# Refining a nanobody against a bacterial alpha/beta hydrolase

The starting design is this nanobody: QVQLQESGGGLVQAGGSLRLSCAASGTPISPYVMGWYRQAPGKERELVAGIGLNGRTKYADSVKSRFTISRDNAKNTVYLQMNSLKPEDTAVYYCAALDFFLGPKEYWGQGTQVTVSS

Its target is a bacterial alpha/beta hydrolase family protein: MLAYDMRNFGHSGAANGGVFTVGRYESRDVIGSLNYVRSRADTRDMTIGLFSRCVGCNATMFAMTRRPEAFEGVRCMASPQPLSSGVALQRALERFGLPAHYIDDLNERIRLQTSFTIDEFSPVPWAKSVTIPTFLYQVRDDLYTRPSDIQAMHDNIPATEKELHWIEGTTRRWDGYTYFQREPAQILKWFGRFMA

Computed backbone of the complex, before any changes:
């Protein structure tokens, strides 16, 4: 089973290339990937669409907040399984039977180590910077998210062409990652609408 | 990736004591929330004790005052001191870690058997 996490996924939806994100410093990797594609003779004239999953979705939205000009000409995005790190941690503590205030100790340590705003690493406010057509899909009942958080993320997107698709009947987050392989038509139609 | 290995289990008479150890390797445990869990035959796995990054602890009501969790970050080890053991404490005991830095992930040891005879 292939994960679509952080890999080049323009093959299936874009035909002309794409952007993928790498696990660490992901927002800088998104910007770097766009710069790389634009610098090459074989790809710089290609139409760009994004397929950004999980933490890659967060990184992409954050990059749109920080460097919106870097996304000029990007036609659309599809984002499987977006994730708020703070919510995922809360859900993990719940599953472990541990008190929610353990998050406070982690936040203090992260603040001391990084010195930047660690406001739960939530993409919900960053979604307000997403001005390109965006298709989100999420397993409703997975163990790492809350449906209200994902809905807020979608609702904050100012792009008029936006969709949120809920995957039902499973609690397995992996079934969301493999959704494209099972139901490729919807996502290919999304890219087809905006990449032409 | 953190790897967790429990030790210190065994057979003990009711009223006795055992000390479980959870030795971690691969990465330091200092950034992890650590916990001990147990699973008796036919039952779901349950929290026994947890310890946060700054040493704050939580105990299941059934073990409160009898069990003590501690961590020694310098030795990369978490302990469970179990006193006044009862037959209902018989279970496989698992060490678990929550890793926050790469996103929330849980890591589990292989487990160690504790059997308390009446």
């Amino acid at each position: 089973m292939l994960a679509y996490d952080m890999r080049n996924f323009g093959h299936s939806g874009a035909a002309n290339g794409g952007v993928f994100t790498v696990g660490r410093y992901e927002s800088r990797d998104v910007i770097g990937s766009l710069n790389y594609v634009r610098s090459r003779a074989d790809t710089r004239d290609m139409t760009i669409g994004l397929f950004s999953r999980c933490v890659g979705c967060n990184a992409t939205m954050f990059a749109m907040t920080r460097r919106p000009e870097a996304f000029e000409g990007v036609r659309c995005m599809a984002s499987p399984q977006p994730l708020s790190s703070g919510v995922a941690l809360q859900r993990a503590l719940e599953r472990f039977g541990l008190p929610a205030h353990y998050i406070d100790d982690l936040n203090e340590r992260i603040r001391l180590q990084t010195s930047f705003t660690i406001d739960e690493f939530s993409p919900v406010p960053w979604a307000k910077s997403v001005t390109i057509p965006t298709f989100l899909y999420q397993v409703r009942d997975d163990l790492y998210t809350r449906p209200s958080d994902i809905q807020a993320m979608h609702d904050n997107i100012p792009a008029t062409e936006k969709e949120l698709h809920w995957i039902e009947g499973t609690t397995r987050r992996w079934d969301g990652y493999t959704y494209f392989q099972r139901e490729p038509a919807q996502i290919l139609k999304w890219f087809g609408r905006f990449m032409a | 990736q953190v790897q967790l290995q429990e030790s210190g289990g065994g057979l003990v008479q009711a009223g006795g004591s055992l000390r479980l150890s959870c030795a971690a390797s691969g990465t330091p445990i200092s950034p992890y929330v650590m916990g001990w869990y147990r699973q008796a035959p036919g039952k779901e796995r349950e929290l026994v004790a947890g310890i946060g990054l700054n040493g704050r602890t939580k105990y299941a009501d059934s073990v409160k005052s009898r069990f003590t969790i501690s961590r020694d970050n310098a030795k990369n080890t978490v302990y469970l001191q179990m006193n006044s053991l009862k037959p209902e404490d018989t279970a496989v005991y698992y060490c678990a870690a929550l890793d926050f830095f790469l996103g929330p992930k849980e890591y589990w040891g292989q487990g160690t058997q504790v059997t308390v005879s009446s």

All structures and binding outcomes here are computed, not measured. Residues are numbered sequentially along each chain, not by an antibody scheme.

The nanobody sits on a largely helical surface. Its CDR3 covers the target's hydrophobic A88, L89, A92, L93, F96 and L106, while framework residues Y37 and W108 also press against target F96. CDR2 makes polar contacts with target H101, Y102 and D105, and CDR1 reaches target Y102 and R109. Each round modifies the reference, meaning the best design so far.

## Round 1: S30->V + V33->E + F100->N

Q: What do two CDR1 substitutions and an asparagine in CDR3 do?

A: They are predicted to impair binding severely. Binder S30 originally hydrogen-bonds to target R109, V33 touches target Y102, and F100 meets target L89 and L106. The variant cannot be placed reliably, but polar groups at hydrophobic contacts are a plausible cause.

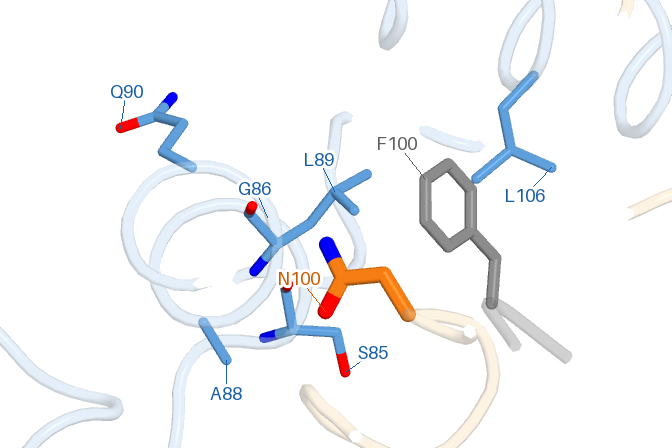
F100->N near target L89 and L106, with the variant overlaid on the earlier pose (old side chain gray, new orange, target blue). Throughout, dashed lines are the polar contacts of just the one model drawn; the text follows the consensus of the predictions, so the two can differ.

## Round 2: S30->D + L102->R

Q: How do an acid in CDR1 and a base in CDR3 fare?

A: The variant is a better predicted binder and becomes the reference. Binder position 30 loses its hydrogen bond and only grazes target R109, while binder position 102 has no steady partner before or after. These contacts do not explain the gain.

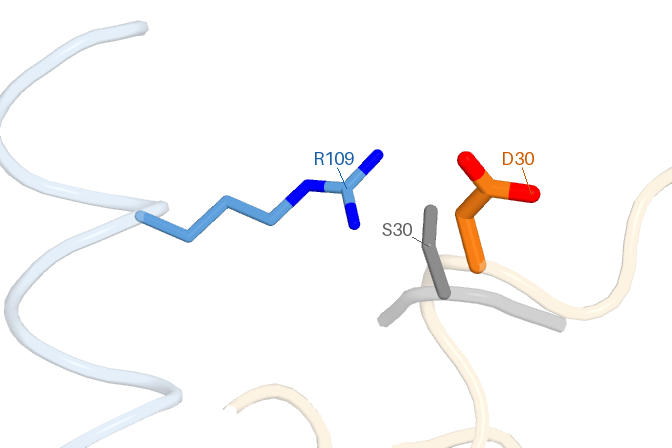
S30->D beside target R109.

## Round 3: G52->R + R56->N + F100->M

Q: What if CDR2's arginine moves and CDR3 takes a methionine?

A: This is predicted to diminish binding. Unlike glycine, binder R52 forms a salt bridge with target D105, and M100 adds contacts with target Y102 and I103. However, N56 gives up arginine's bonds to target H101, Y102 and D105, and binder G50 loses its hydrogen bond to target Y102. The losses may outweigh the gains.

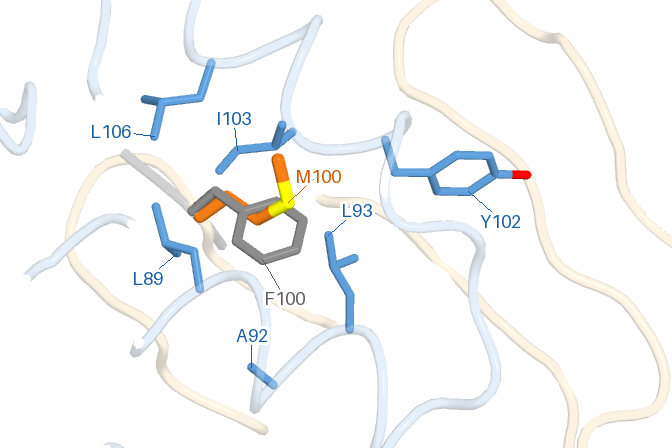
F100->M among target L89, L93, Y102, I103 and L106.

## Round 4: R56->W + F100->V

Q: What comes of tryptophan in CDR2 with valine in CDR3?

A: The result is a far poorer predicted binder, with no dependable pose. Tryptophan cannot reproduce R56's salt bridge to target D105, and valine has less reach than F100 toward target L89, L93 and L106. Either could be responsible.

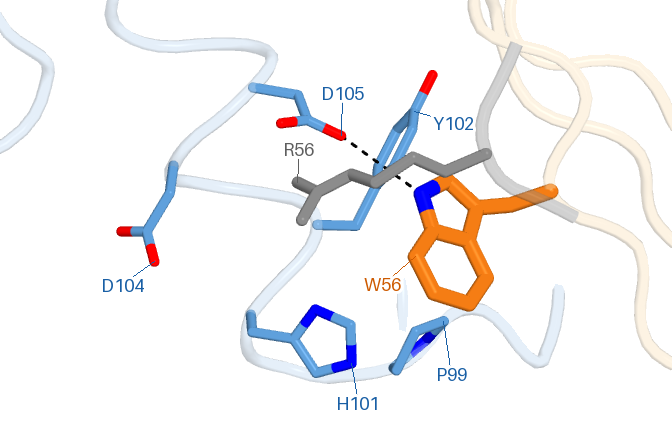
R56->W near target H101, Y102 and D105.

## Round 5: K58->N

Q: Does a shorter, uncharged side chain at this CDR2 position matter?

A: It is predicted to be neutral and is not kept. Binder N58 preserves lysine's contact with target P99 and adds packing and hydrogen bonds with target Y102. Such bonds may only repay the cost of displacing water.

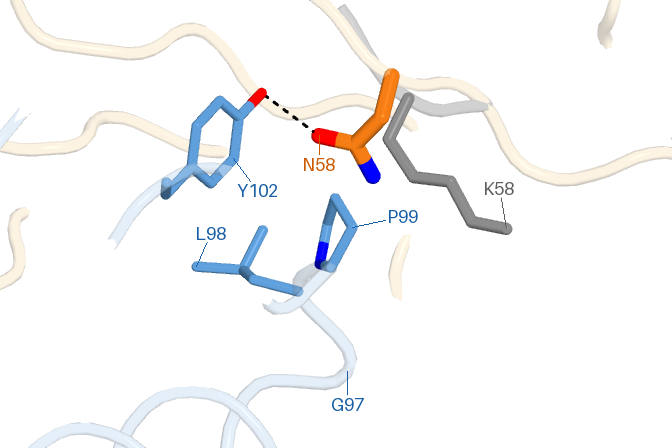
K58->N beside target P99 and Y102.

## Round 6: N54->D

Q: What happens when a CDR2 amide becomes an acid?

A: The substitution is predicted to be deleterious. Binder N54 hydrogen-bonds to target D105, whereas D54 puts a negative charge beside that acid. Repulsion and the lost bond probably outweigh a new contact between binder F101 and target Q113.

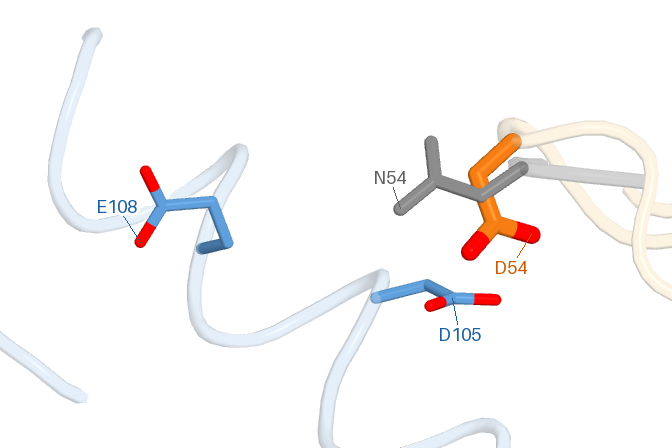
N54->D near target D105 and E108.

## Round 7: K58->I + R102->Y + G103->Y

Q: How does isoleucine in CDR2 combine with two tyrosines in CDR3?

A: Predicted binding is about the same, so the reference stays. Binder I58 still touches target P99. The tyrosine replacing the unengaged R102 reaches target F20, V22 and S85, and the one replacing G103 lies against target L83 and Y144. A wider footprint is not automatically an advantage.

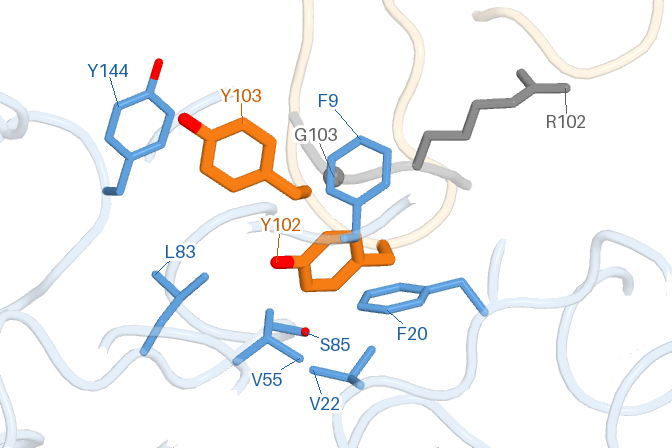
R102->Y + G103->Y near target F20, V22, L83 and Y144, with the old binder overlaid on the new pose.

## Round 8: K58->N + F100->L + G103->W

Q: What if N58 returns alongside leucine and tryptophan in CDR3?

A: Together they are predicted to boost binding, and all three are carried forward. Where glycine only brushes target F20, binder W103 nestles against target F20, L83, Y144 and R173. Binder L100 keeps target L89 and L106 but loses L93, and N58 again bonds to target Y102. Since K58->N alone is neutral, the CDR3 changes are the likelier source, though neither is tested separately.

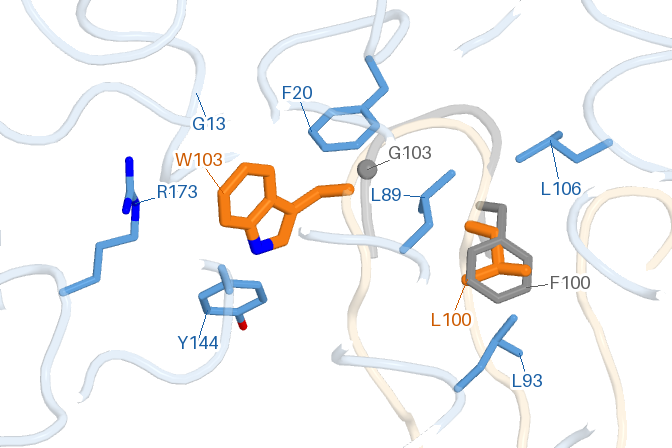
F100->L + G103->W among target F20, L89, L106, Y144 and R173.

## Round 9: D30->Y

Q: What does an aromatic ring do at this CDR1 position?

A: The variant is level by the score and is not adopted. In the current reference, binder D30 forms a salt bridge with target R109, which tyrosine hardly reaches. That bridge seems dispensable, although binder L100 also gains contact with target L93.

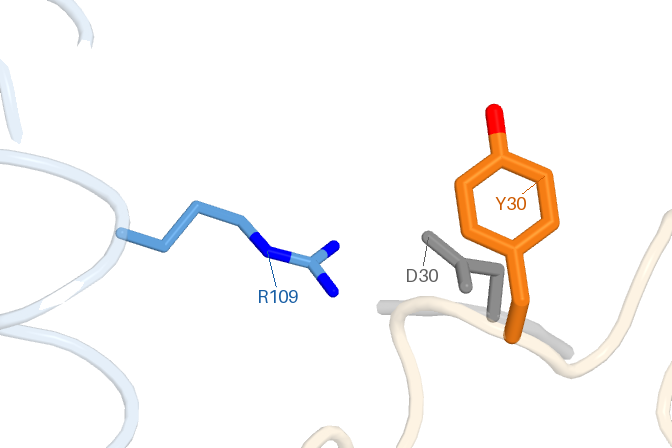
D30->Y beside target R109.

## Round 10: G50->L + R56->Y + L100->H

Q: How do two CDR2 substitutions fare with histidine in CDR3?

A: They are predicted to be strongly deleterious, and no reliable pose emerges. Leucine may crowd the place where binder G50's backbone bonds to target Y102. Tyrosine lacks the charge that pairs with target D105, and histidine brings polarity toward target L89 and L106.

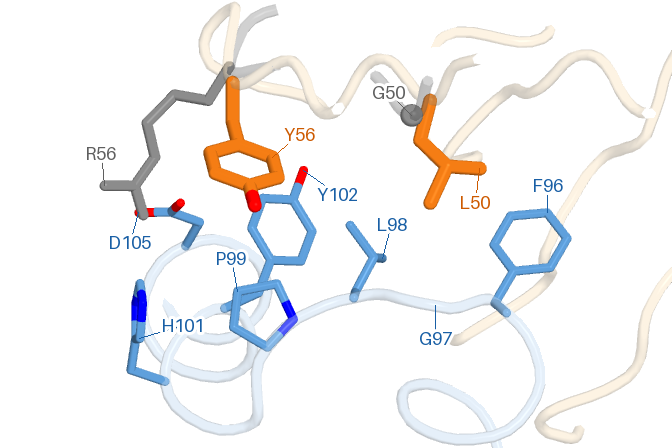
R56->Y + G50->L near target L98, H101, Y102 and D105.

## Round 11: V33->A + L100->R + F101->V

Q: What follows from trimming side chains in CDR1 and CDR3 while adding an arginine?

A: The design is far inferior by the score, and its placement is uncertain. Arginine probably suits target L89 and L106 poorly. The smaller residues may also sacrifice V33's contact with target Y102 and F101's with target V19 and L106.

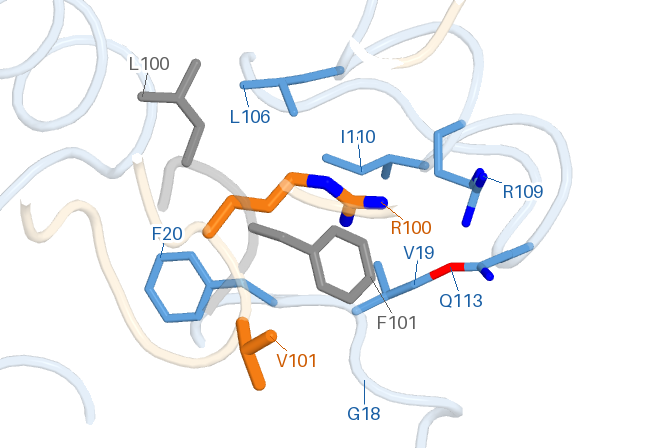
L100->R + F101->V near target V19, F20 and L106.

## Round 12: E106->M

Q: What if methionine replaces this CDR3 glutamate?

A: It is predicted to improve binding and joins the reference. Both side chains rest on target F96, and glutamate's initial salt bridge to target R95 is already absent before this substitution. A nonpolar neighbour probably suits the phenyl ring better, even though binder L98 loses touch with target A92.

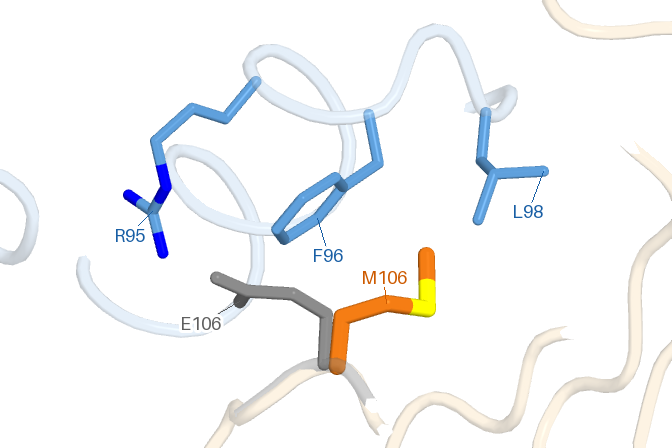
E106->M beside target R95, F96 and L98.

## Round 13: G52->Y + F101->P

Q: What do tyrosine in CDR2 and proline in CDR3 bring?

A: They make a much poorer predicted binder, without a trustworthy pose. Binder G52 lies close to target Y102 and D105, where a ring may not fit. Proline removes the ring that meets target L106 and could distort CDR3.

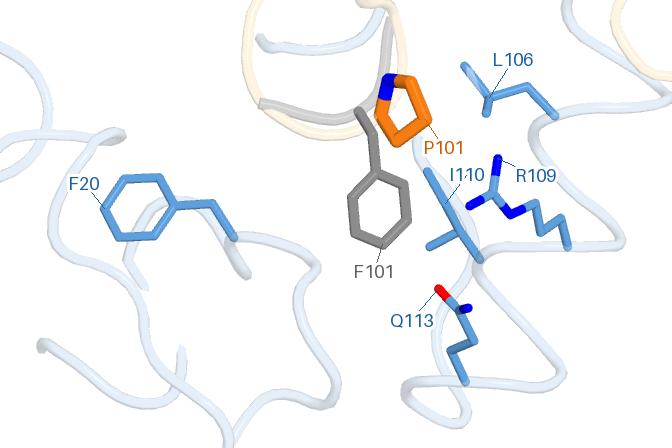
F101->P near target F20, L106 and I110.

## Round 14: G50->L + F101->M

Q: How does leucine in CDR2 pair with methionine in CDR3?

A: The pair is predicted to diminish binding sharply, and its position is unresolved. Binder G50's bond to target Y102 and F101's contact with target L106 are both at stake. Round 10 also casts suspicion on leucine's bulk, but neither round isolates it.

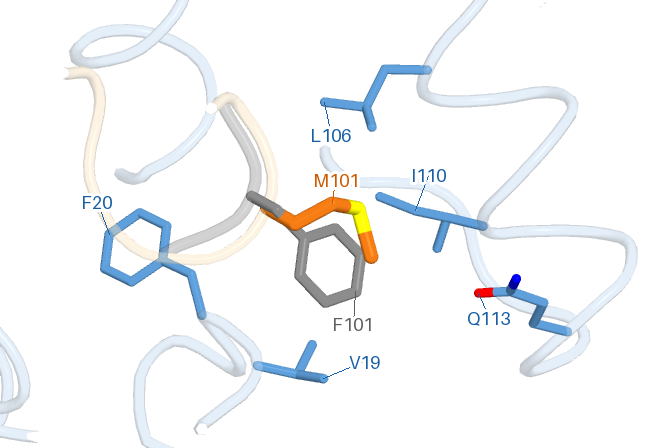
F101->M near target V19, F20 and L106.

## Round 15: G50->P

Q: What about proline alone at that CDR2 position?

A: It is predicted to be neutral, so glycine stays. Binder P50 retains the backbone bond to target Y102 and adds packing against target L98, P99 and Y102. Binder N58 loses its hydrogen bonds to that tyrosine, which may cancel the gain.

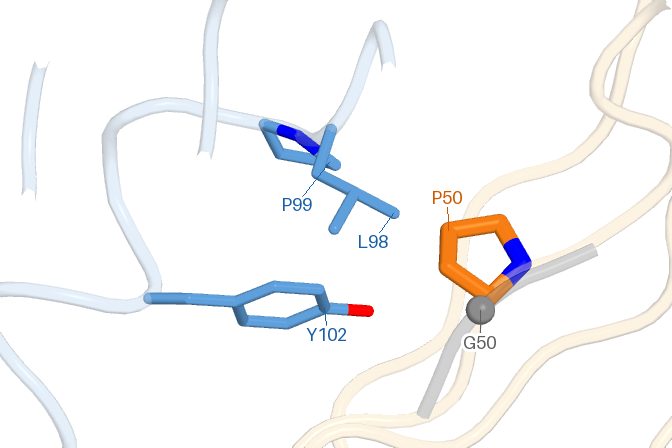
G50->P beside target L98, P99 and Y102.

## Round 16: L53->F

Q: Does a larger hydrophobic residue here in CDR2 make a difference?

A: Predicted binding hardly moves, and leucine is retained. Binder F53 keeps the contacts with target L106 and R109 and adds D105, while binder W103 loses a hydrogen bond to target Y144. Either side chain appears to fit.

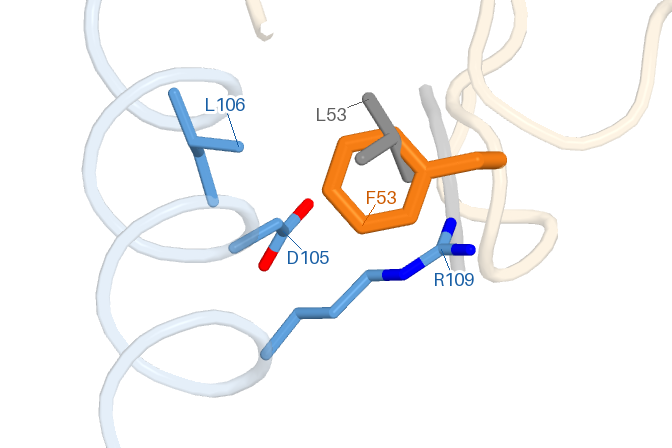
L53->F against target D105, L106 and R109.

## Round 17: F101->R + R102->H

Q: What is the effect of arginine and histidine side by side in CDR3?

A: The variant is comparable by the score and is not kept. Binder position 101 goes from resting on target L106 to skimming it, while H102 settles closer to target G18. The ring of F101 therefore seems inessential.

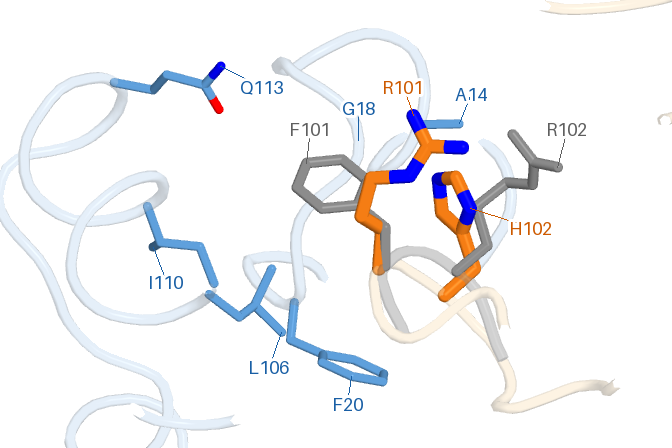
F101->R + R102->H near target G18, F20 and L106.

## The resulting design

The best design comes from round 12 and carries S30->D + K58->N + F100->L + L102->R + G103->W + E106->M. It is a far better predicted binder than the start, with an interface modelled at moderate confidence.

Its sequence is: QVQLQESGGGLVQAGGSLRLSCAASGTPIDPYVMGWYRQAPGKERELVAGIGLNGRTNYADSVKSRFTISRDNAKNTVYLQMNSLKPEDTAVYYCAALDLFRWPKMYWGQGTQVTVSS

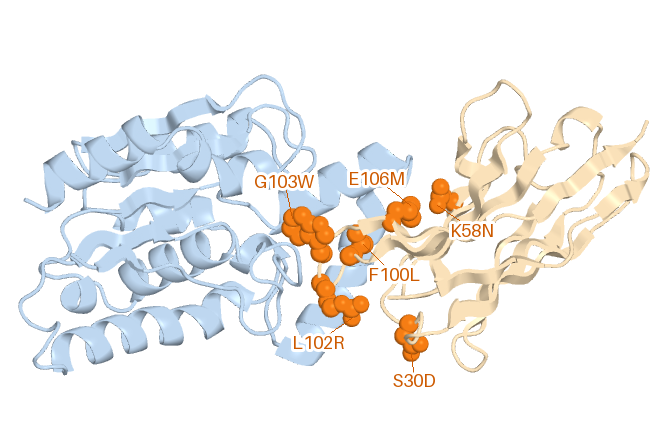
The whole final complex, with the target pale blue, the binder pale orange and the substituted side chains as orange spheres.

## What this target wants from a binder

The predictions favor nonpolar cover for the target's hydrophobic patch. Binder Y37, M106 and W108 surround target F96, binder L100 meets target L89 and L106, and binder W103 reaches target L83, Y144 and R173. Only M106 has its predicted benefit shown in isolation.

In CDR2, they favor keeping the polar network: arginine at 56 and asparagine at 54 facing target D105, and a compact glycine or proline at 50 whose backbone bonds to target Y102. Binder positions 30, 53, 58, 101 and 102 tolerate some variety.

The predictions argue against an acid at binder position 54. Less certainly, because these substitutions come in combinations, they also disfavor replacing binder R56, adding bulk at 50 or 52, and putting a small, polar or charged residue at 100.